Researcher: The target is a MoSC domain-containing protein from Actinomycetota, possibly a single domain of it: MQVLSIHIAKARRLPARPVDSVFAEEGKGLVGDRYHGTRHRHVTIQSQQRLDEAAADLGHGFDPGATRRNITVDAGDIPTAPGTRLHIGDVELEVVRVAAPCRLLDDDIGPGAAAALRRRGGSVFRILRSGTISVGDAVLPA

The starting minibinder is: VNSFLSSYLSERRRRALRAAVQLARQWVREGERQPISAVELRSRIRLVQYYARRFRSLMGPEAAARDPDYRELERLLRELQRQLRRAEAQ

Backbone model:
């Protein structure tokens, strides 16, 4: 499991755009992301494999940034149990909750997208230790 | 249709490959109409390379080389790479 892409949305109404790396700040989130400075919603992580299952069900592909999740890993399942830990390089993360898809995804991705992404949209994490997250980094259990 | 190739990909996997091709085609067309940043092109290329590796592995290199959908995916990857070279030369 490794980081395939990283997306940052600077504001609620701006699209999520790819970056090659991002600084993850303990207790605050991803520098440059609209959720930076919140208490518990620091990073969202999704799996490209699960997005591809949704795309197959929808009958068309979509940009992984359209879900507005930050970190897309290549394959595998994203943990959902609160308190479960992951490492990305020196960055330590802890699951807060499942990142439930919003009905607004149907506007951005197409009809039925929120339903297709149910249980496939990854999880919300809290950052426990600062560091840089880069494309290609290994994602490891704690 | 690709009845011969059905023995190498399940119906769900065939839909996934075609969805990947549709997305890559959409991206190539976008880059023909307007400039796309090098960062965005690199991200698109990484995803299309990920698809190419996955489907080559699922089908095997010989079957993949003859698969029309896979061949189109590889063609689109080369076009995205040409767009990136142009963007980096700017």
């Amino acid at each position: 499991m490794q980081v395939l892409s990283i997306h940052i949305a600077k504001a609620r109404r701006l699209p999520a755009r790819p970056v090659d790396s991002v600084f993850a700040e303990e207790g605050k989130g991803l520098v440059g992301d609209r959720y930076h400075g919140t208490r518990h919603r620091h990073v969202t992580i999704q799996s490209q494999q699960r997005l591809d299952e949704a795309a197959a069900d929808l009958g068309h592909g979509f940009d992984p940034g359209a879900t507005r999740r930050n970190i897309t890993v290549d394959a595998g399942d994203i943990p959902t149990a609160p308190g479960t830990r992951l490492h990305i390089g020196d960055v330590e993360l802890e699951v807060v909750r499942v990142a439930a898809p919003c009905r607004l995804l149907d506007d951005d991705i197409g009809p039925g997208a929120a339903a297709a992404l149910r249980r496939r949209g990854g999880s919300v994490f809290r950052i426990l230790r600062s560091g840089t997250i880069s494309v290609g980094d290994a994602v490891l259990p704690a | 249709v690709n009845s011969f190739l059905s023995s190498y990909l399940s119906e769900r996997r065939r839909r996934a490959l075609r969805a990947a091709v549709q997305l890559a085609r959409q991206w190539v067309r976008e880059g023909e109409r307007q400039p796309i940043s090098a960062v965005e092109l690199r991200s698109r290329i990484r995803l299309v390379q990920y698809y190419a590796r996955r489907f080559r592995s699922l089908m095997g290199p010989e079957a993949a080389a003859r698969d029309p959908d896979y061949r189109e995916l590889e063609r689109l990857l080369r076009e995205l790479q040409r767009q990136l070279r142009r963007a980096e030369a700017q």

Modeller: Every structure and binding outcome here is a computed prediction, not a measurement.

Researcher: Take Leu47→Gln + Tyr50→His. Binder Leu47 rests against target Gln48 and Pro64, while Tyr50 lies on target Leu4, Gln48 and Asp74 and hydrogen-bonds to the Asp74 backbone. I claim this variant and the template, our best design so far, have about equal predicted binding. True or false?

Modeller: False; the variant is predicted to bind far worse, with no reliable placement on the target. A polar amide and a smaller ring probably cover this patch less well. The starting design remains the template.

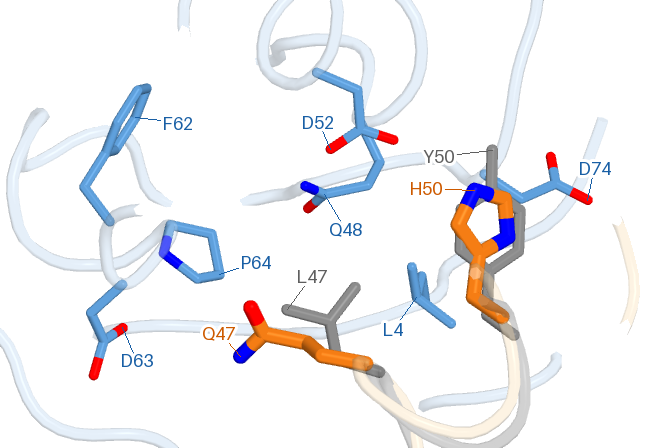
Leu47→Gln + Tyr50→His on the template's pose near target Leu4, Gln48, Pro64 and Asp74, with old side chains gray, new ones orange and target residues blue. Each close-up shows one of several predicted models, with close polar atoms joined by dashes; a bond that most other predictions lack is treated as absent in the text.

Researcher: Does Leu23→Arg + Val39→Thr + Arg46→Glu lose or gain predicted affinity? Leu23 touches target Gly61 and Phe62, Val39 touches Pro18, and Arg46 forms a salt bridge with Asp20 and leans on Val135.

Modeller: It loses heavily, and no dependable complex emerges. Glutamate would face target Asp20 with a like charge, and the other replacements make nonpolar contacts more polar. Any could contribute.

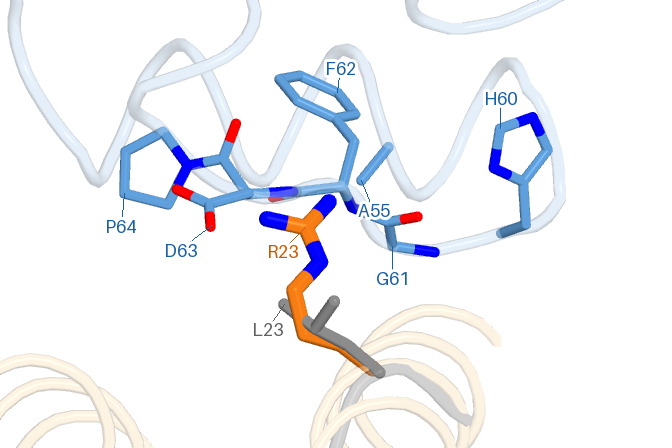
Leu23→Arg on the template's pose, near target Gly61 and Phe62.

Researcher: Suppose Ser43→His + Tyr50→Arg + Pro61→Ala were present. Ser43 touches target Pro18, Tyr50 covers Leu4, Gln48 and Asp74, and binder Pro61 has no consistent contact. Would predicted binding be poorer?

Modeller: Yes, much poorer, and the binder's position is uncertain. Losing the tyrosine ring may matter, but three simultaneous replacements leave the cause open.

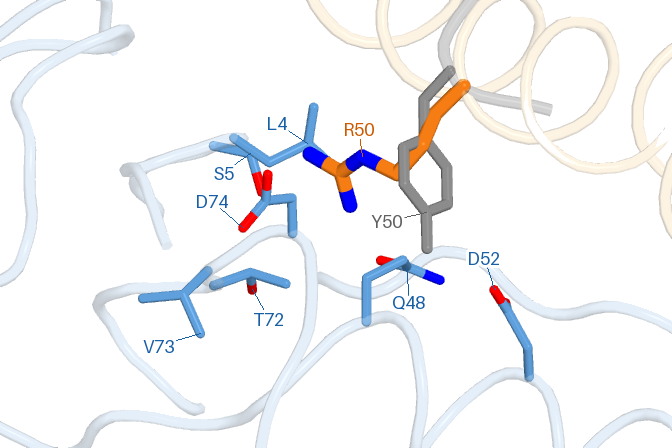
Tyr50→Arg on the template's pose, near target Leu4, Gln48 and Asp74.

Researcher: Glu40→Tyr + Tyr50→Arg changes the same tyrosine, plus a glutamate that touches target Pro18 and lies near the like-charged Asp63. Predicted binding stays about equal: true or false?

Modeller: False; it is far worse, again without a trustworthy pose. Any relief of repulsion is not enough, and suspicion falls on the shared Tyr50→Arg.

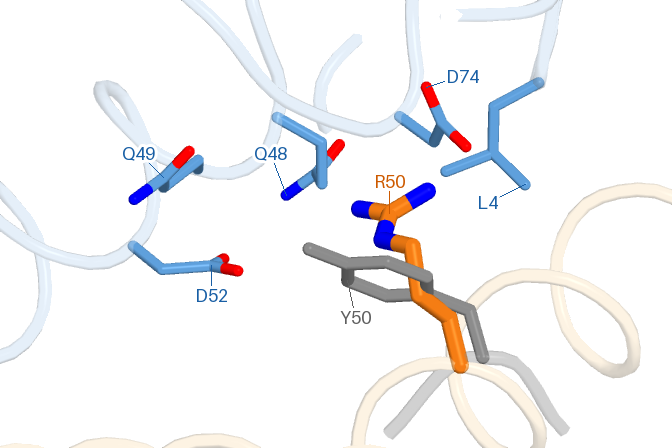
Tyr50→Arg on the template's pose, near target Leu4, Gln48 and Asp52.

Researcher: Which way does predicted affinity move with Leu5→Ser + Arg12→Pro + Gln81→Glu? Arg12 grazes target Ala56, and the other two make no lasting contact.

Modeller: Sharply down, with no clear docking. Lost contacts hardly explain that. Proline lacks the backbone NH that a helix uses, so it may distort the binder's second helix.

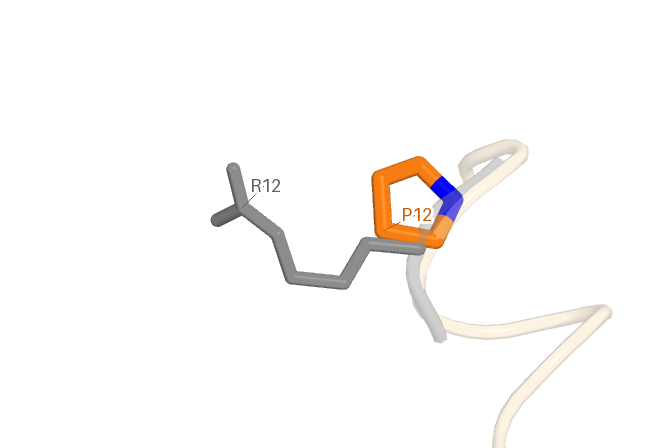
Arg12→Pro on the template's pose, with no target residue close enough to draw.

Researcher: Would Arg46→Val + Leu47→Ile + Tyr50→Trp make a poorer predicted binder? The old residues reach target Asp20 and Val135, Gln48 and Pro64, and Leu4, Gln48 and Asp74, respectively.

Modeller: Yes, far poorer, and it has no dependable pose. Valine cannot form the salt bridge, and isoleucine and tryptophan may fit badly despite resembling their predecessors.

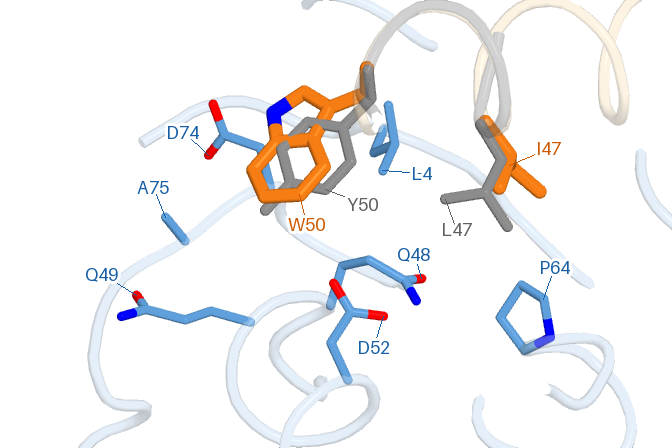
Leu47→Ile + Tyr50→Trp on the template's pose, near target Leu4, Gln48, Pro64 and Asp74.

Researcher: Leu23→Ser + Arg46→His + Tyr50→Asn alters the contacts with target Phe62, Asp20 and Leu4, among others. Is it true that predicted binding is about unchanged?

Modeller: No, it is much worse, with no reliable placement. All three side chains get shorter, probably sacrificing both packing and the reach to target Asp20.

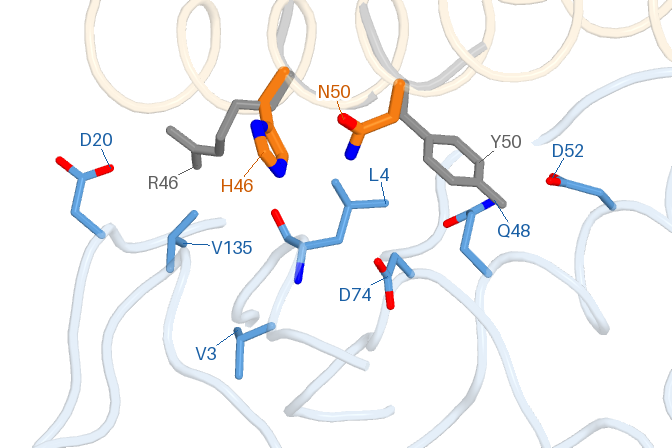
Arg46→His + Tyr50→Asn on the template's pose, near target Leu4, Asp20 and Asp74.

Researcher: Does Val39→Ile + Leu47→Phe gain or lose predicted affinity? Val39 sits on target Pro18, and Leu47 on Gln48 and Pro64.

Modeller: It loses a great deal. Ile39 only brushes target Pro18, Val19 and Asp20, while Phe47 keeps leucine's partners. The ring may be too bulky for a close fit, though the contacts alone don't establish that.

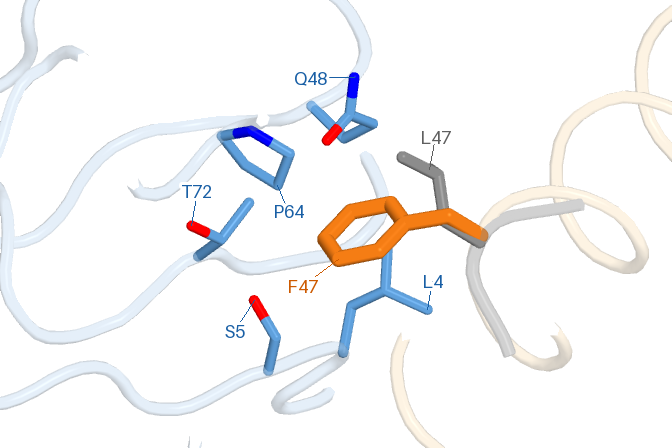
Leu47→Phe near target Gln48 and Pro64.

Researcher: Suppose we have Ser43→Gly + Arg54→Gln. Ser43 touches target Pro18, and Arg54 forms a salt bridge with Asp52. Is predicted binding poorer?

Modeller: Yes, by a wide margin, and the pose is uncertain. Glutamine gives up the charge pairing, and glycine may loosen the binder's third helix.

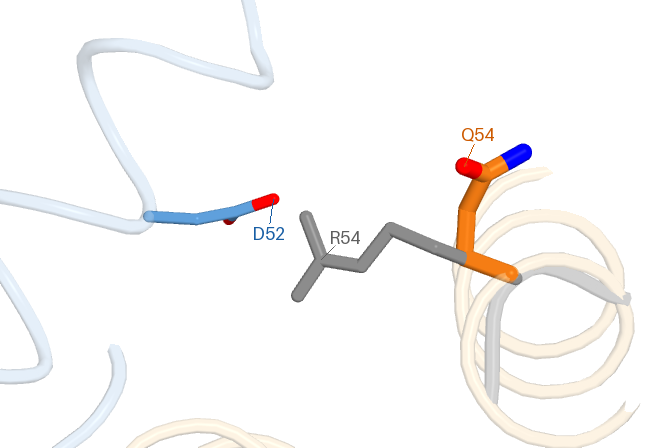
Arg54→Gln on the template's pose, near target Asp52.

Researcher: In Phe4→Leu + Arg12→Glu, binder Phe4 has no regular target contact and Arg12 just grazes target Ala56. Predicted binding matches the template's: true or false?

Modeller: False; the variant is predicted to bind better and becomes the template. Leu4 still has no regular partner and Glu12 still grazes target Ala56, so contacts don't explain the gain. Glutamate might stabilize the start of its helix, but neither replacement can be credited alone.

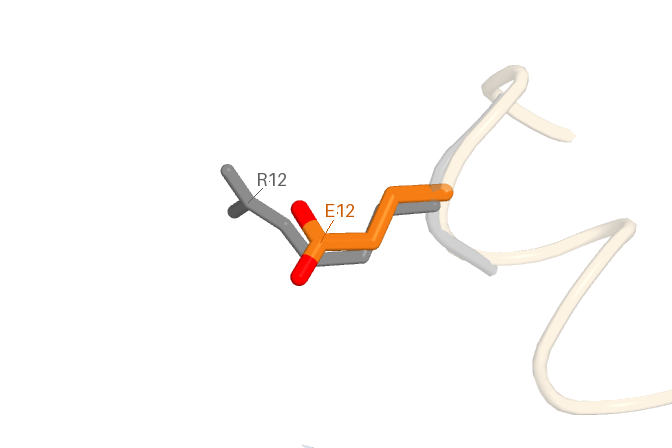
Arg12→Glu, with no target residue close enough to draw.

Researcher: Is predicted affinity lost or gained with Ala19→Asn + Leu23→Gln + Tyr51→Ala? Ala19 fits against target Ala55 and His60, Leu23 against Gly61 and Phe62, and Tyr51 hydrogen-bonds to Gln48 and Asp52.

Modeller: Much is lost, and no convincing pose remains. Two nonpolar contacts turn polar and alanine cannot make tyrosine's hydrogen bonds, which plausibly weakens the grip of both helices.

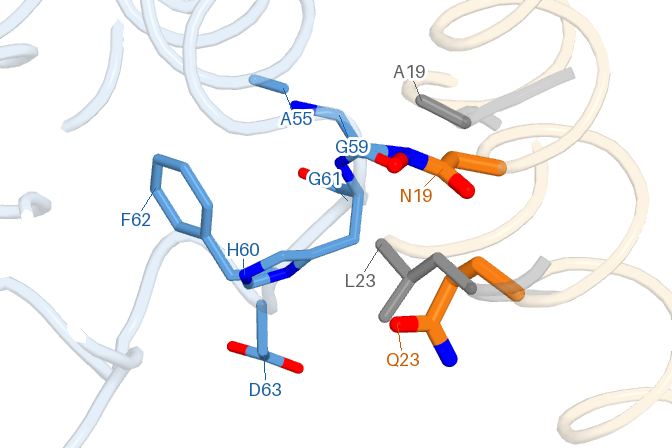
Ala19→Asn + Leu23→Gln near target Ala55, His60, Gly61 and Phe62.

Researcher: Would Ala16→Ile + Arg46→Phe + Leu47→Gly weaken predicted binding? Ala16 skims target Ala56, and Leu47 contacts Gln48 and Pro64. Arg46 meets Asp20 and Val135, and now also hydrogen-bonds to the target's Leu4 backbone.

Modeller: Yes, greatly, leaving no reliable placement. Phenylalanine cannot supply arginine's polar bonds, and glycine probably leaves a gap where leucine sits.

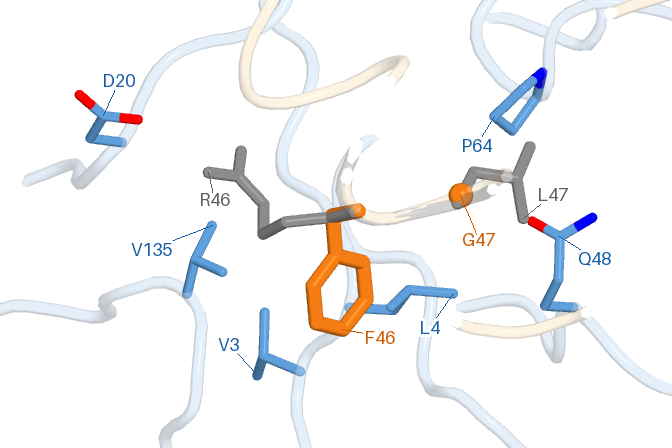
Arg46→Phe + Leu47→Gly on the template's pose, near target Asp20, Gln48, Pro64 and Val135.

Researcher: Consider Trp27→Tyr + Ser43→His + Ala52→Val. Trp27 lies against target Asp63, Ser43 touches Pro18, and binder Ala52 has no consistent partner. I claim predicted binding is about equal. True or false?

Modeller: False; it is better, and this is the new template. Tyr27 and His43 both hydrogen-bond to target Asp63, and His43 also packs against His7, Pro18 and Pro64. Val52 makes no steady contact, and Arg46 loses its backbone bond. Supplying donors to the aspartate probably helps, although no replacement is isolated. Histidine's earlier poor showing may reflect the replacements accompanying it.

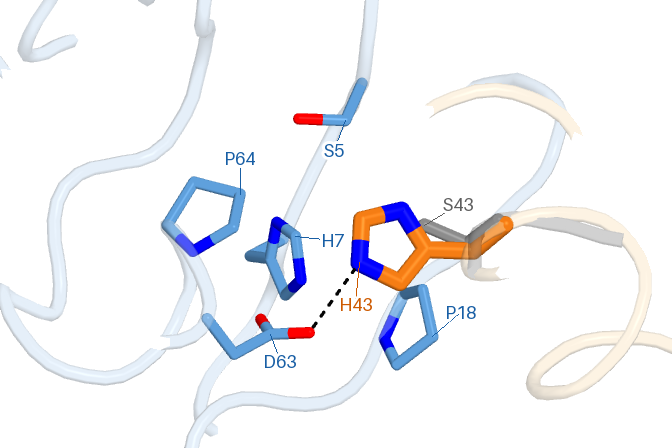
Ser43→His near target His7, Pro18, Asp63 and Pro64.

Researcher: Does Ser10→Thr + Tyr50→Arg + Pro61→Ala raise or lower predicted affinity? Only Tyr50 has steady contacts, with target Leu4, Gln48 and Asp74.

Modeller: It lowers it. Arg50 keeps Leu4, Gln48 and the Asp74 backbone bond, and adds a salt bridge to target Asp52. Binder Ala19 gains a backbone bond to Gly61, but His43 loses His7 and Arg46 loses its Asp20 salt bridge. The losses apparently outweigh the gains.

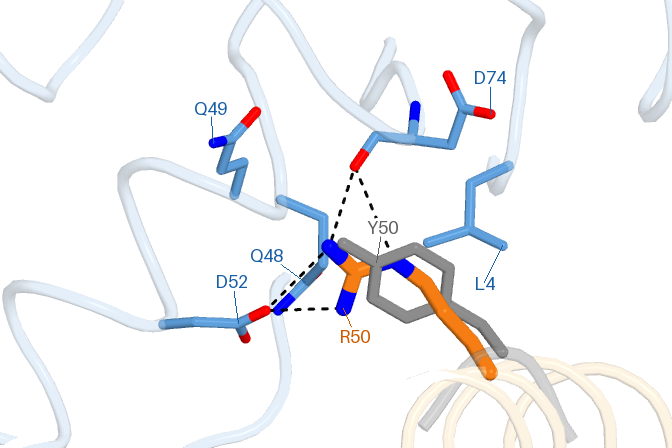
Tyr50→Arg near target Leu4, Gln48, Asp52 and Asp74.

Researcher: Suppose Glu12→Leu + Arg54→Met were present. Glu12 brushes target Glu53 and Ala56, and Arg54 pairs with Asp52. Would the predicted binding suffer?

Modeller: Yes, severely, with no dependable pose. Both variants that remove Arg54's charge fare badly, suggesting the salt bridge matters, though each carries another replacement.

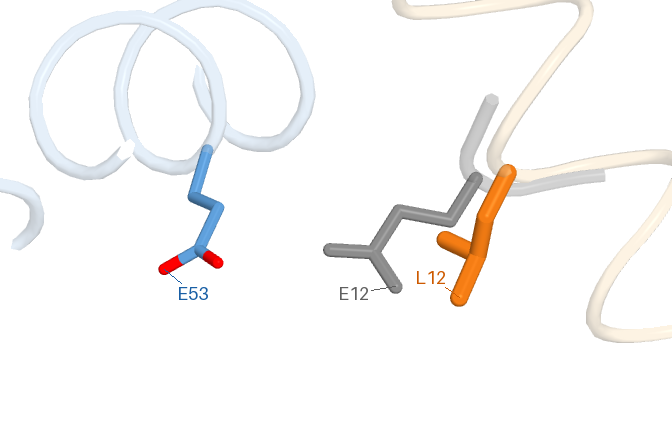
Glu12→Leu on the template's pose, near target Glu53.

Researcher: Next is Val39→Ile + Glu40→Ala + Tyr51→Asp. Val39 now rests on target Val19, Glu40 touches Pro18 near Asp63, and Tyr51 bonds to Gln48 and Asp52. Predicted binding holds level: true or false?

Modeller: False; it is far worse, and the placement is unresolved. Aspartate would put a short, negative side chain near target Asp52, a likely source of repulsion.

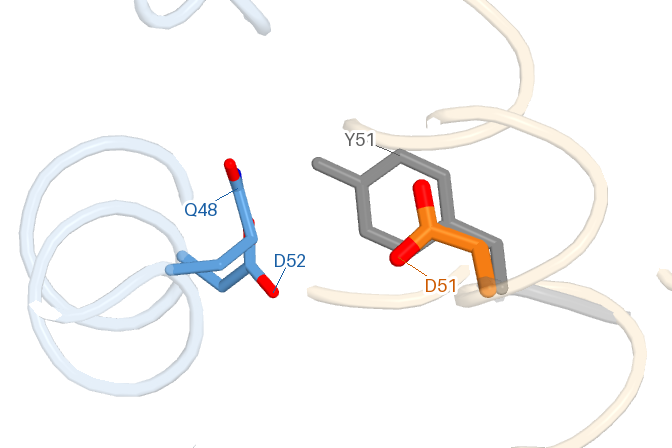
Tyr51→Asp on the template's pose, near target Gln48 and Asp52.

Researcher: Does Tyr27→Met + Tyr51→Glu lose or gain predicted affinity? Tyr27 hydrogen-bonds to target Asp63, and Tyr51 to Gln48 and Asp52.

Modeller: It loses heavily. The binder shifts, neither new residue keeps a steady contact, and His43 leaves target His7. Both tyrosines probably anchor the pose by donating hydrogen bonds to aspartates, which these replacements cannot do.

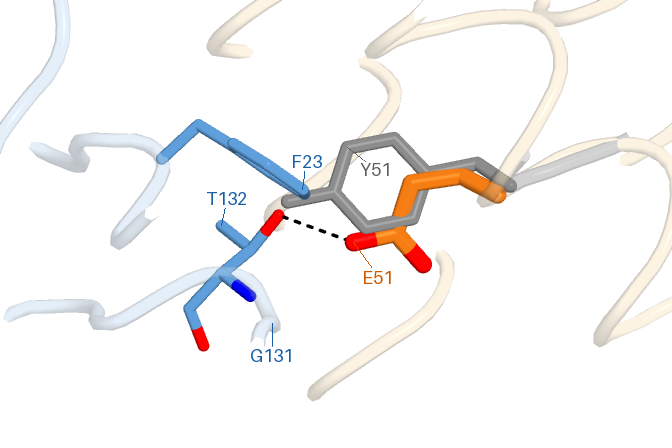
Tyr51→Glu with the template laid onto the variant's pose, near target Phe23, Gly131 and Thr132.

Researcher: Would Gln22→Leu + Val39→Ile make a poorer predicted binder? Gln22 hydrogen-bonds to the backbone of target Gly61, and Val39 touches Val19.

Modeller: No, about as good as before, so the template stays. Leu22 only skims target Gly59 and His60, while Ile39 settles on Pro18. The hydrogen bond seems dispensable, unless isoleucine compensates. This also points toward Phe47 as the problem in the earlier Val39→Ile + Leu47→Phe variant.

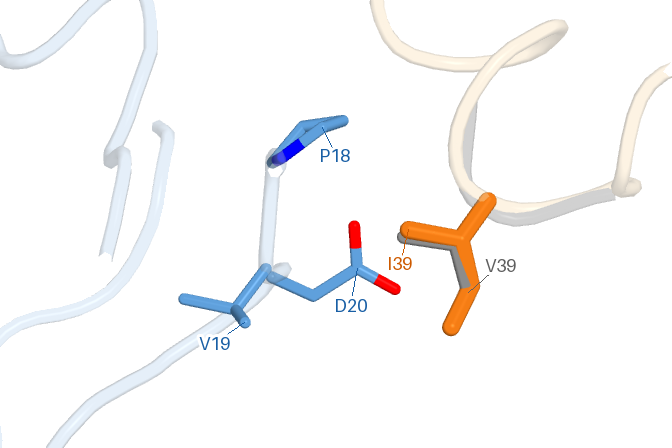
Val39→Ile near target Pro18, Val19 and Asp20.

Researcher: Take Ser6→Asp + Tyr50→Arg. Ser6 has no lasting contact, and Tyr50 covers target Leu4, Gln48 and Asp74. Is predicted binding about equal to the template's?

Modeller: No, it is worse. Arg50 again pairs with target Asp52, while binder Ala19 and Arg46 gain bonds to the target backbone. Yet His43 loses His7, and Arg50 no longer packs on Asp74, despite bonding to its backbone. Every variant with Arg50 falls behind, suggesting that tyrosine's flat ring is worth more than the added salt bridge.

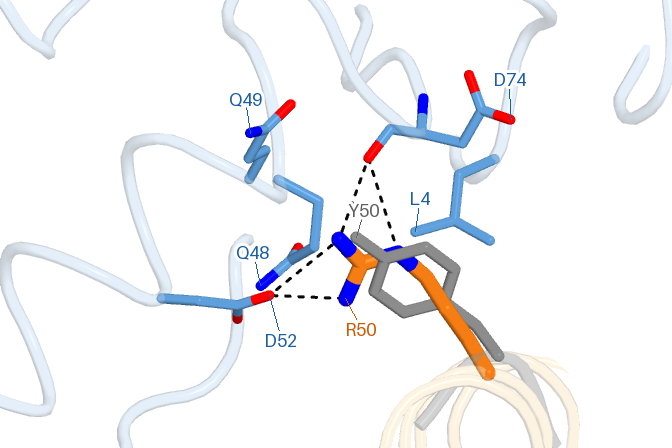
Tyr50→Arg near target Leu4, Gln48, Asp52 and Asp74.

Researcher: Which design is best overall?

Modeller: The one carrying Phe4→Leu + Arg12→Glu + Trp27→Tyr + Ser43→His + Ala52→Val. It is predicted to bind far better than the start, with a confidently modelled interface: VNSLLSSYLSEERRRALRAAVQLARQYVREGERQPISAVELRHRIRLVQYYVRRFRSLMGPEAAARDPDYRELERLLRELQRQLRRAEAQ

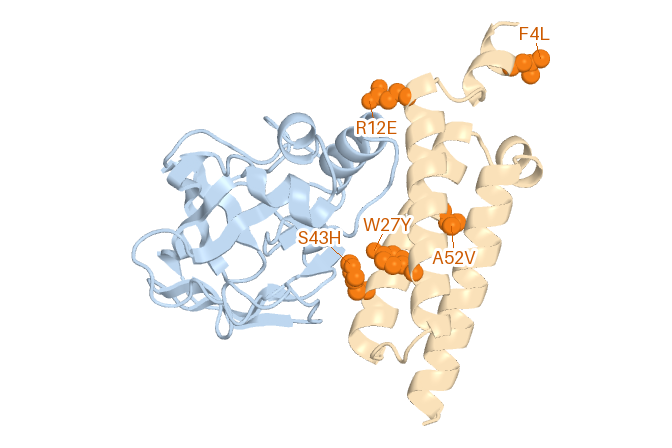
The final complex, with the target pale blue, the binder pale orange and the side chains that differ from the start as orange spheres.

Researcher: What does this target want from a binder?

Modeller: The predictions favor matching its aspartates with positive charges or hydrogen-bond donors. Binder Arg42 and Arg46 pair with target Asp20, Arg54 and Tyr51 meet Asp52, and Tyr27 and His43 bond to Asp63.

They also favor well-fitted packing: binder Tyr50 over target Leu4, Gln48 and Asp74, Leu47 against Gln48 and Pro64, a small Ala19 against Ala55 and His60, and Leu23 against Gly61 and Phe62. Positions 22 and 39 appear more tolerant.

Since replacements come in groups, the warnings are inferences. The predictions disfavor acids at binder positions 46 and 51, uncharged residues at 46 and 54, polar residues at 23, reshaping Leu47, exchanging Tyr50 even for an extra salt bridge, and proline or glycine within the contacting helices.